Tuning a minibinder against the terminase small subunit

A tyrosine near the start of the target's first helix offers its aromatic ring at one end of a long binding site, where leucines and isoleucines mix with charged and polar side chains. The target is the terminase small subunit, and the binder is a three-helix protein of 78 residues. The structures and binding effects described here may be plausible, but all are computed and none is measured.

Target sequence: MGKRRNITLEDYIEETTTNIREDRAIAKSLLMEAISDMKLTDSARRELGPIAAKYVENLQRSNEQLVKLTALLQKQRSQQFGLSADDKEQLYDLLNEDQEDDGG

Starting binder: SVEETRRVLEGAADVLEGMRSILREYLRVLERRPPSPRSERTIAELRRALARLNRMLDPAERERVLADLQAEEEAAAQ

A model of the two together, with the target as the first chain:
């Protein structure tokens, strides 16, 4: 009989990131099907419209959280591997730019 | 830094909880409407997705990893 293992912060961040991405994809697929049904009746439109609006808002929030999770993961990895102060400064500069990062 | 990490992890959990709430509302709408083969498939898919989300949204794991981080920072400060 196996025991539940304690995961690391890095593992938790990775799992959470994966869960957000997967749940977005599943919810998108299901809501696209619902939106198609809204074209069929006014009743479906009234009931499903607010739900679709909540999904769009949650999608924006999820984009923001995925960026923050990626930055946190990179910071956690640099601290775990004993990077020098210079290495950490270079990594932080990369993570703080408005450019593409490797954790995206 | 522990507080910054907590804010990020709590924000991520809020996103997942929001998704769960959205899928629950959708399921309730479908369950109140007359059944069809298409809606029954969608209901089954929603129930599977919700079961997965319910397993994933356990705050105990988040609090454990944050407590470990706090202990590491306190030890390093000595």
């Amino acid at each position: 009989m196996g025991k539940r293992r304690n995961i690391t912060l890095e593992d938790y961040i990775e799992e959470t990131t994966t869960n957000i991405r997967e749940d977005r994809a599943i919810a998108k697929s299901l809501l696209m099907e619902a939106i198609s049904d809204m074209k069929l009746t006014d009743s479906a439109r009234r009931e499903l419209g607010p739900i679709a609006a909540k999904y769009v808002e949650n999608l924006q929030r999820s984009n923001e959280q995925l960026v923050k999770l990626t930055a946190l993961l990179q910071k956690q990895r640099s601290q775990q591997f004993g990077l020098s102060a210079d290495d950490k400064e270079q990594l932080y500069d990369l993570l703080n730019e408005d450019q593409e990062d490797d954790g995206g | 830094s522990v507080e910054e990490t907590r804010r990020v992890l709590e924000g991520a959990a809020d996103v997942l909880e929001g998704m769960r709430s959205i899928l629950r509302e959708y399921l309730r709408v479908l369950e109140r409407r007359p059944p069809s083969p298409r809606s029954e498939r969608t209901i089954a898919e929603l129930r599977r997705a919700l079961a997965r989300l319910n397993r994933m949204l356990d705050p105990a794991e988040r609090e454990r990893v944050l407590a470990d981080l706090q202990a590491e920072e306190e030890a390093a400060a000595q």

The binder's first helix runs along the site from target L72 to target E47. Its second faces target E22, D23, E33 and D37, and its third lies by the tyrosine, target Y12. Each trial alters the running best, initially the starting binder. Residues belong to the binder unless assigned to the target.

1. Y26H+M56A changes Y26 in helix 1, which lies against target L30, L31, L48 and I51, and M56 in helix 2, which touches target N19. This binder is predicted to outperform the running best in binding the target, and both changes are kept. H26 stays against target L30 and I51 and hydrogen-bonds to target Y55, which binder L23 now also reaches; A56 only grazes target N19. The smaller, polar ring may suit this spot, though neither change is tested alone.

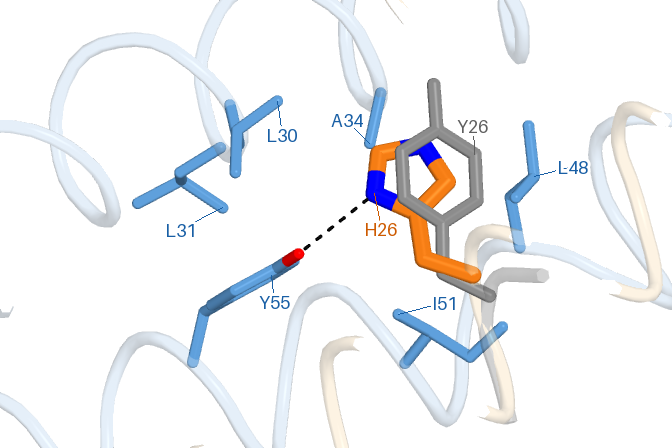
Y26H among target L30, L31, L48, I51 and Y55, with the old side chain gray, the new one orange and target residues blue. Only one of the repeated predictions is pictured each time, with dashes for its possible hydrogen bonds; only those that persist from model to model count as bonds in the text.

2. The change is M19Q+S39A. M19, midway along helix 1, touches target D23, A27, Y55 and N58, while S39 in helix 2 has no lasting partner. The predicted hold on the target is neither tighter nor looser, so the running best stands. Q19 keeps only target D23, adding a hydrogen bond to its backbone that may offset the lost packing.

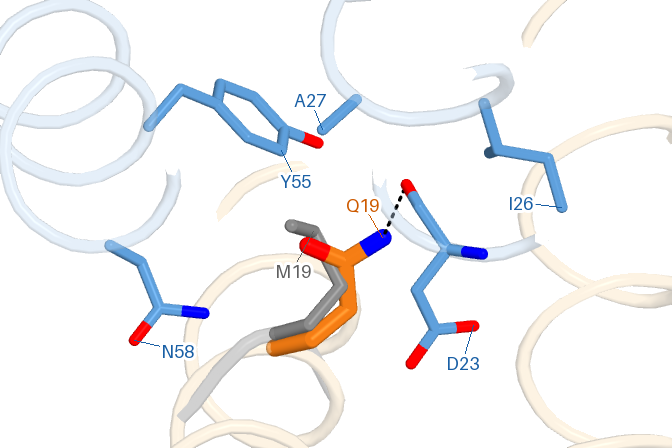
M19Q with target D23, I26, A27, Y55 and N58.

3. G11A+R33P alters G11 in helix 1, which grazes target Q65, and loop residue R33, which hydrogen-bonds to target S43, touches target A44 and pairs with target E47. With these changes, the complex is expected to form as readily as before, and neither is kept. A11 remains marginal, P33 makes no lasting contact, and A12 loses its backbone hydrogen bond to target Q65. The arginine's contacts appear dispensable.

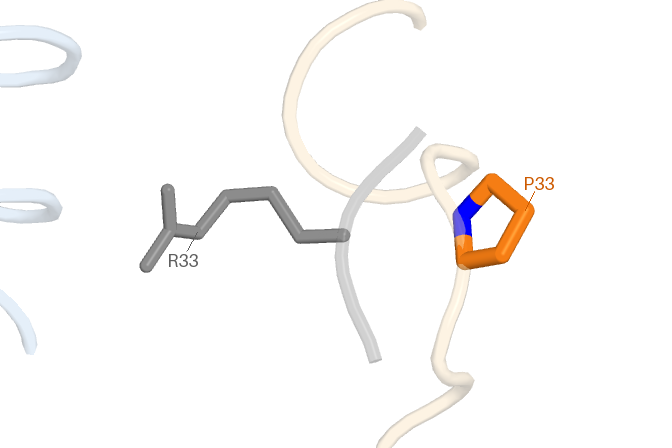
R33P, with the old binder laid onto the new pose and no target residue near enough to draw.

4. L30V+R33H replaces the same arginine, beside target S43, A44 and E47, along with L30 in helix 1, which has no regular target contact. The change does not alter predicted affinity and is set aside. V30 stays off the target, and H33 hydrogen-bonds to target E47, so a salt bridge from this position seems unnecessary.

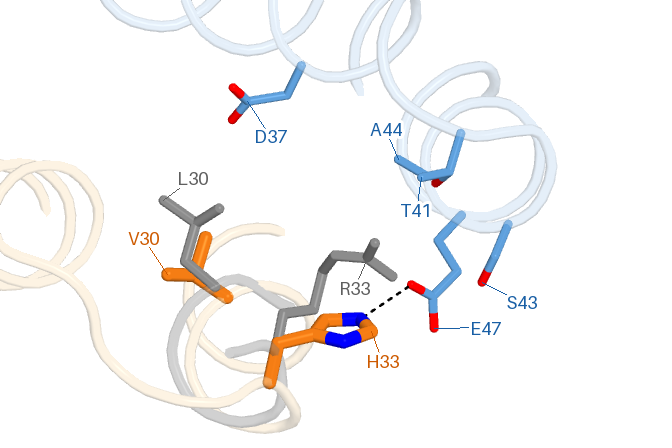
R33H and L30V with target D37, T41, S43, A44 and E47.

5. A12F+R38S enlarges A12 in helix 1, which touches target L69 and makes a backbone hydrogen bond to target Q65, and shortens R38 in helix 2, the partner of target D37. Predicted affinity stays level, leaving the running best in place. F12 reaches target I20, Q65, L66 and L69, but S38 has no partner, and L16, M19 and H26 each lose some packing. A large nonpolar group apparently fits at position 12, its gains perhaps cancelled by these losses.

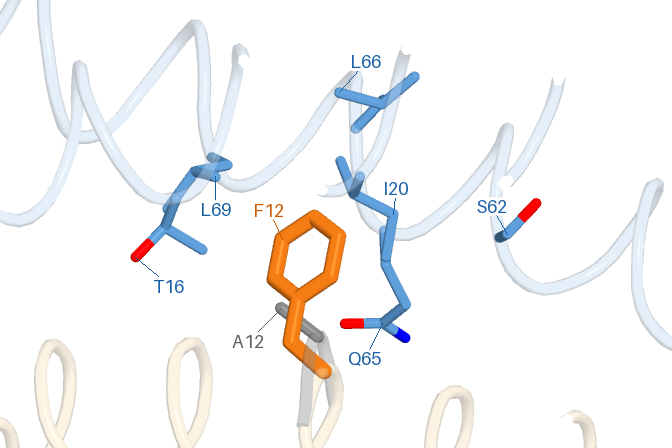
A12F among target T16, I20, S62, Q65, L66 and L69.

6. L16E+E45L changes L16 in helix 1, which rests on target N19 and I20, and E45 in helix 2, which touches target I26. This binder matches the running best in predicted binding and is not kept. E16 retains target I20 but sits near the like charge of target D23, while L45 meets target L30. Adding one acid and removing another beside this acidic surface may balance out.

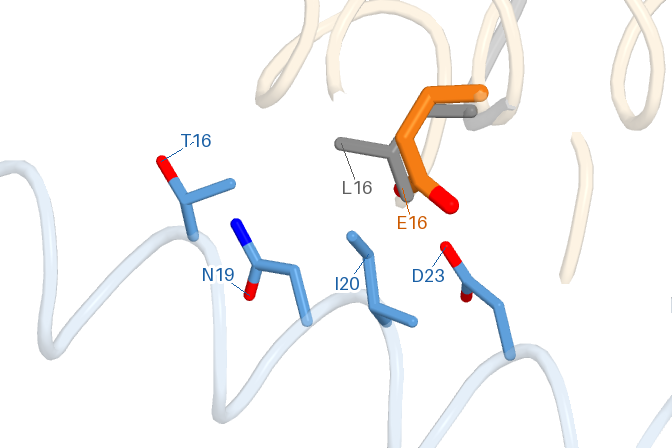
L16E beside target T16, N19, I20 and D23.

7. The change is E4D+R33K. E4, early in helix 1, forms a salt bridge with target K75, as R33 does with target E47. The modelled hold is neither tighter nor looser, and the running best stays. K33 preserves its bridge, but the shorter D4 loses its partner, and R32 lets go of target E47. These outlying ion pairs probably contribute little, as is common where water competes for them.

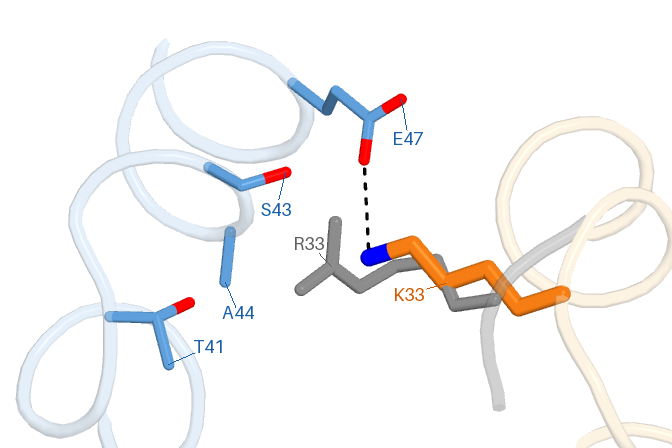
R33K near target T41, S43, A44 and E47.

8. L53A+R62Q trims L53 in helix 2, which leans on target D23, and neutralizes R62 in helix 3, which lies against target Y12. The complex is predicted to form just as readily, and neither change is kept. A53 loses contact, whereas Q62 still meets the tyrosine, suggesting that this contact needs no positive charge.

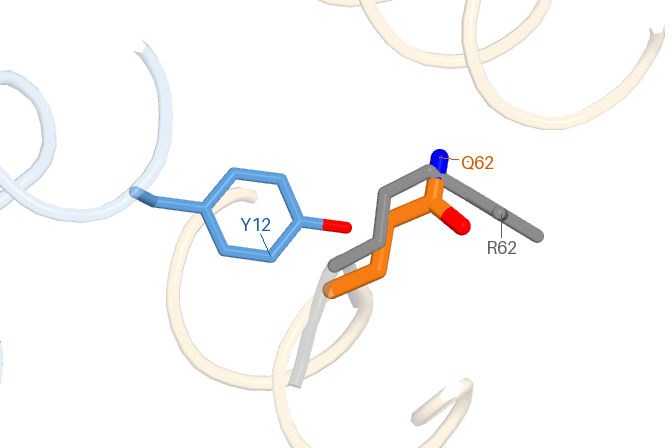
R62Q beside target Y12.

9. E25A+T42V alters E25 in helix 1, which touches target I51 and pairs with target K54, and T42 in helix 2, which skims target L30 and E33. The change leaves computed affinity unaltered and is dropped. A25 keeps target I51 without the salt bridge, V42 settles against target E33, and R33 replaces R38 as the partner of target D37. The new contacts may make up for the old.

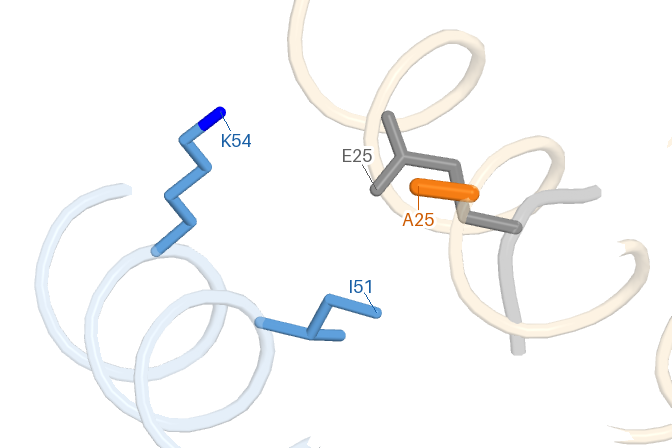
E25A with target I51 and K54.

10. L23A+E45Q shortens L23 in helix 1, which touches target Y55, and removes the charge from E45, which rests on target I26. Predicted affinity rises, making this the running best. A23 only brushes target Y55, Q45 keeps target I26, and R52 gains hydrogen bonds to target N19. A neutral amide may sit more comfortably than an acid near target E33, but the benefit could also come from L23A.

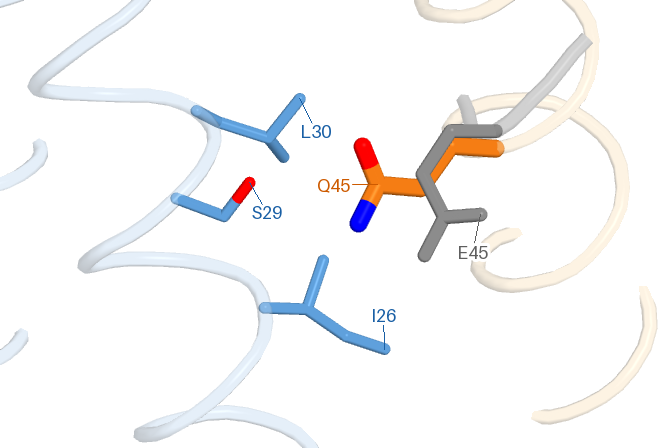
E45Q with target I26, S29 and L30.

11. V8A+R33H changes V8 in helix 1, nestled against target K68, L69 and L72, and R33, which touches target A44 and pairs with target E47. This binder underperforms the running best in predicted binding and is discarded. A8 scarcely reaches the valine's neighbours, H33 hydrogen-bonds to target E47, and helix 2 loses some contacts. Since R33H was tolerated in trial 4, lost nonpolar packing at position 8 is the likelier cause.

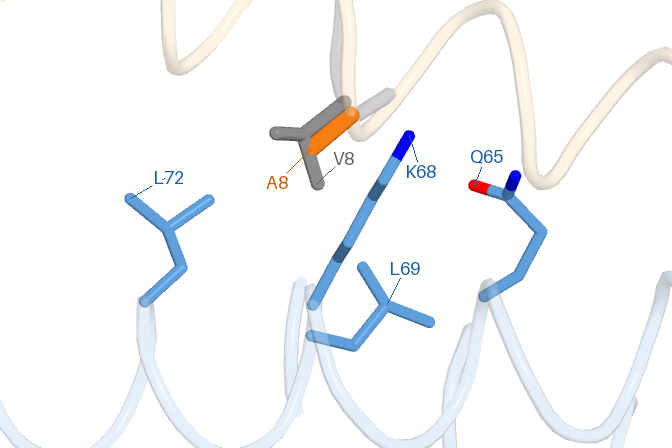
V8A among target Q65, K68, L69 and L72.

12. The change is L9E+R33Q. Binder L9, in helix 1, lies against target Y12, and R33 contacts target A44 and E47. The predicted hold is looser, so the running best stands. E9 still meets the tyrosine and Q33 has no partner, while helix 1 loses contact with target N19 and some packing at target Q65 and L69, gaining other contacts instead. Given the tolerance of position 33, a charge in the leucine's largely nonpolar surroundings is probably responsible.

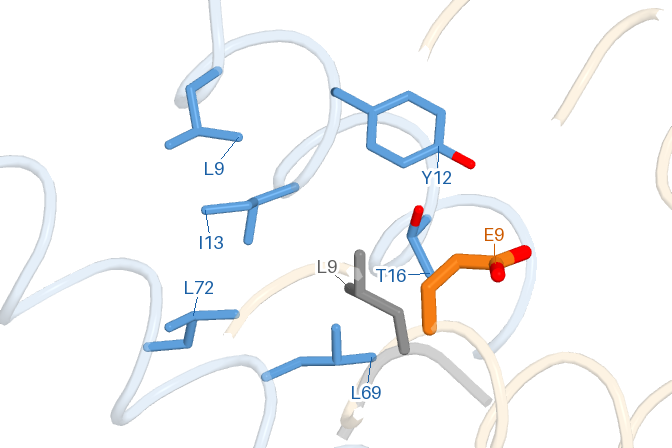
L9E among target L9, Y12, I13, T16, L69 and L72.

13. A12H+L16R replaces A12, next to target Q65 and L69, and L16, next to target N19 and I20. With these changes, the complex is expected to form less readily, and neither is kept. H12 retains the backbone hydrogen bond but trades target L69 for target T16 and I20. R16 pairs with target D23, while M19 and H26 lose target Y55 and L30, respectively. Burying polar groups may cost more than the salt bridge returns, though either change could be responsible.

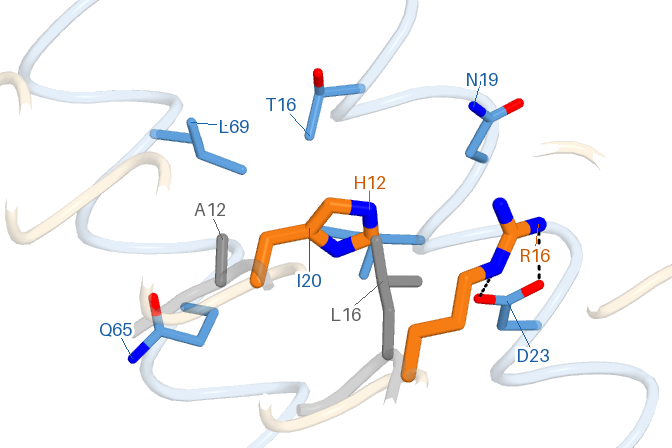
A12H and L16R with target T16, N19, I20, D23, Q65 and L69.

14. A12K+Q45E puts lysine in place of the alanine beside target Q65 and L69, and restores the acid where Q45 touches target I26. The change greatly decreases predicted affinity and is rejected. K12 touches only target T16, L16 loses target N19 and I20, and E45 sits near the negative charge of target E33. A poorly accommodated lysine and repulsion between acids may both contribute.

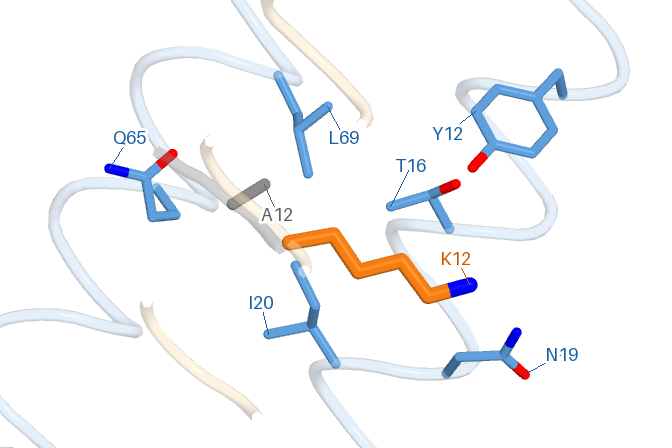
A12K among target Y12, T16, N19, I20, Q65 and L69.

15. A12K+L53M combines the same replacement beside target Q65 and L69 with a change to L53, which leans on target D23. Predicted affinity falls, and the running best stays. K12 lies against target T16 and I20, M53 has no lasting contact, and binder L9 and L16 lose their packing. As phenylalanine was tolerated at position 12, charge seems a likelier problem than size. The steeper fall in trial 14 hints at an extra cost from E45, although those variants also differ at position 53.

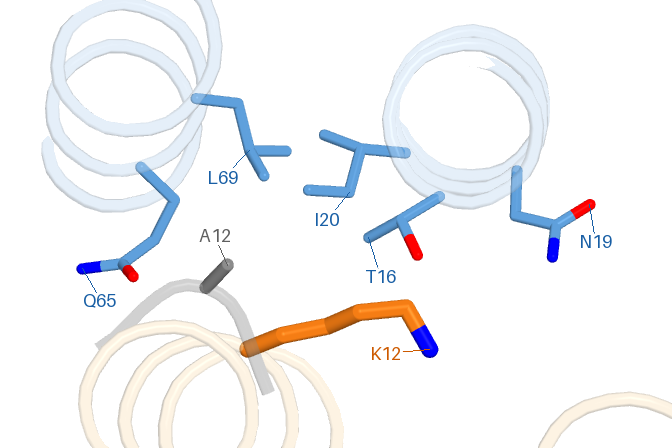
A12K with target T16, N19, I20, Q65 and L69.

16. Q45A+R64Q alters Q45, against target I26, and R64 in helix 3, against target N6. This binder is predicted to match the running best in binding the target and is not kept. A45 leaves the interface, Q64 just brushes target R5, and helix 1 trades some contacts for others. Glutamine's own contact thus seems to matter little, consistent with the absence of an acid being what counts at position 45.

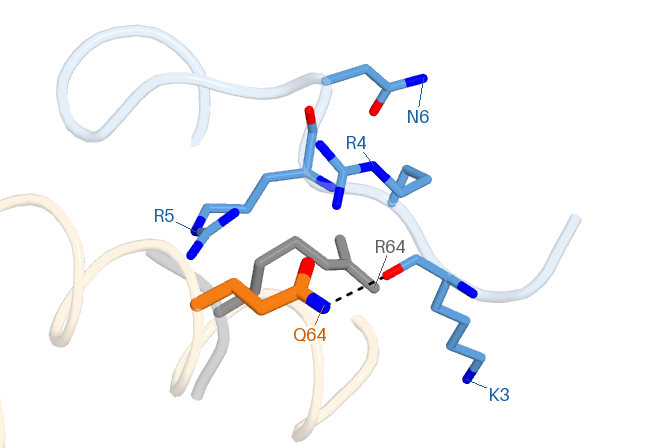
R64Q near target K3, R4, R5 and N6.

17. The change is L9Q+L30A. Binder L9 rests on target Y12, while binder L30 has no regular partner. The computed hold is looser, and the pair is dropped. Q9 keeps the tyrosine and hydrogen-bonds to target T16, but A12, V15 and L16 lose the same packing as in trial 12. With A30 still off the target, the likely lesson is that even an uncharged polar group suits position 9 poorly.

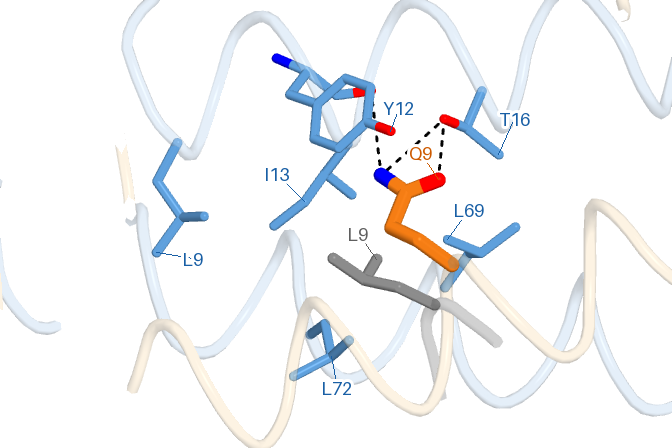
L9Q among target L9, Y12, I13, T16, L69 and L72.

18. L9N+R33K replaces the leucine on target Y12 and the arginine by target A44 and E47. The complex is predicted to form less readily, so the running best stands. N9 touches and hydrogen-bonds to the tyrosine, and K33 keeps the salt bridge, yet A12 and V15 again lose target L69 and Q65, respectively. R33K was tolerated in trial 7, which suggests that a hydrogen bond cannot replace the leucine's nonpolar bulk.

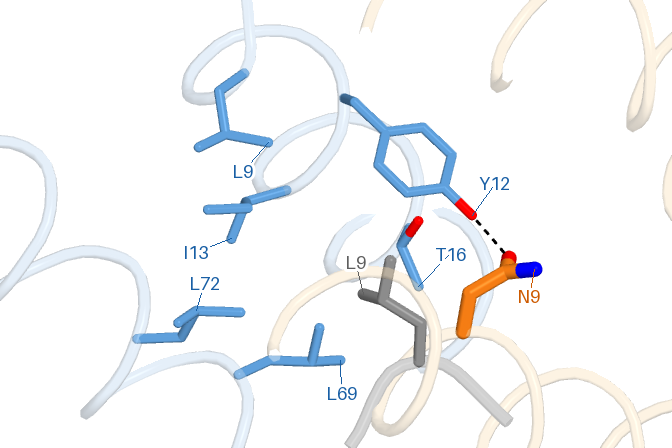
L9N among target L9, Y12, I13, T16, L69 and L72.

The best design overall comes from trial 10 and carries L23A+Y26H+E45Q+M56A. It is predicted to bind far better than the starting binder, and its interface is modelled with confidence.

Final binder: SVEETRRVLEGAADVLEGMRSIAREHLRVLERRPPSPRSERTIAQLRRALARLNRALDPAERERVLADLQAEEEAAAQ

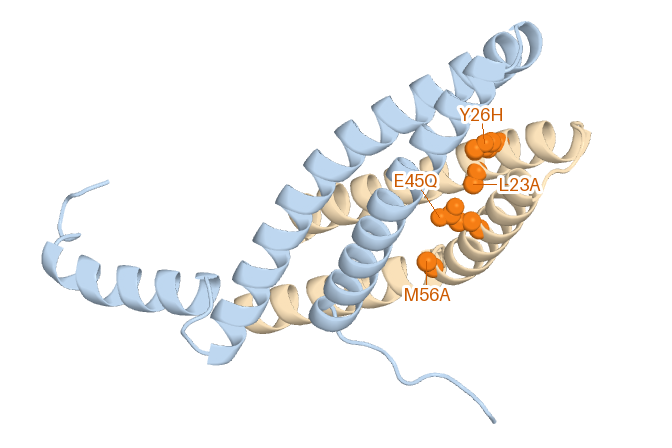
The whole final complex, with the target pale blue, the binder pale orange and side chains that differ from the start as orange spheres.

For this target, the predictions favor a nonpolar face early in helix 1: valine at position 8 against target K68, L69 and L72, leucine at 9 against target Y12, and alanine at 12 beside target Q65 and L69, where phenylalanine is also tolerated. V15, L16, M19 and I22 continue this face, although 15 and 22 were never varied, and 16 and 19 each accepted a polar replacement. Farther along, the favored design has histidine at 26 bonding to target Y55, a neutral residue at 45 and alanines at 23 and 56, all changes that arrived in pairs. R52 complements target N19 and D23, while the salt bridges from positions 4, 25, 33 and 38 each appear optional. The predictions argue against shrinking position 8, putting polar or charged side chains at 9 or 12, and placing an acid at 45 near target E33.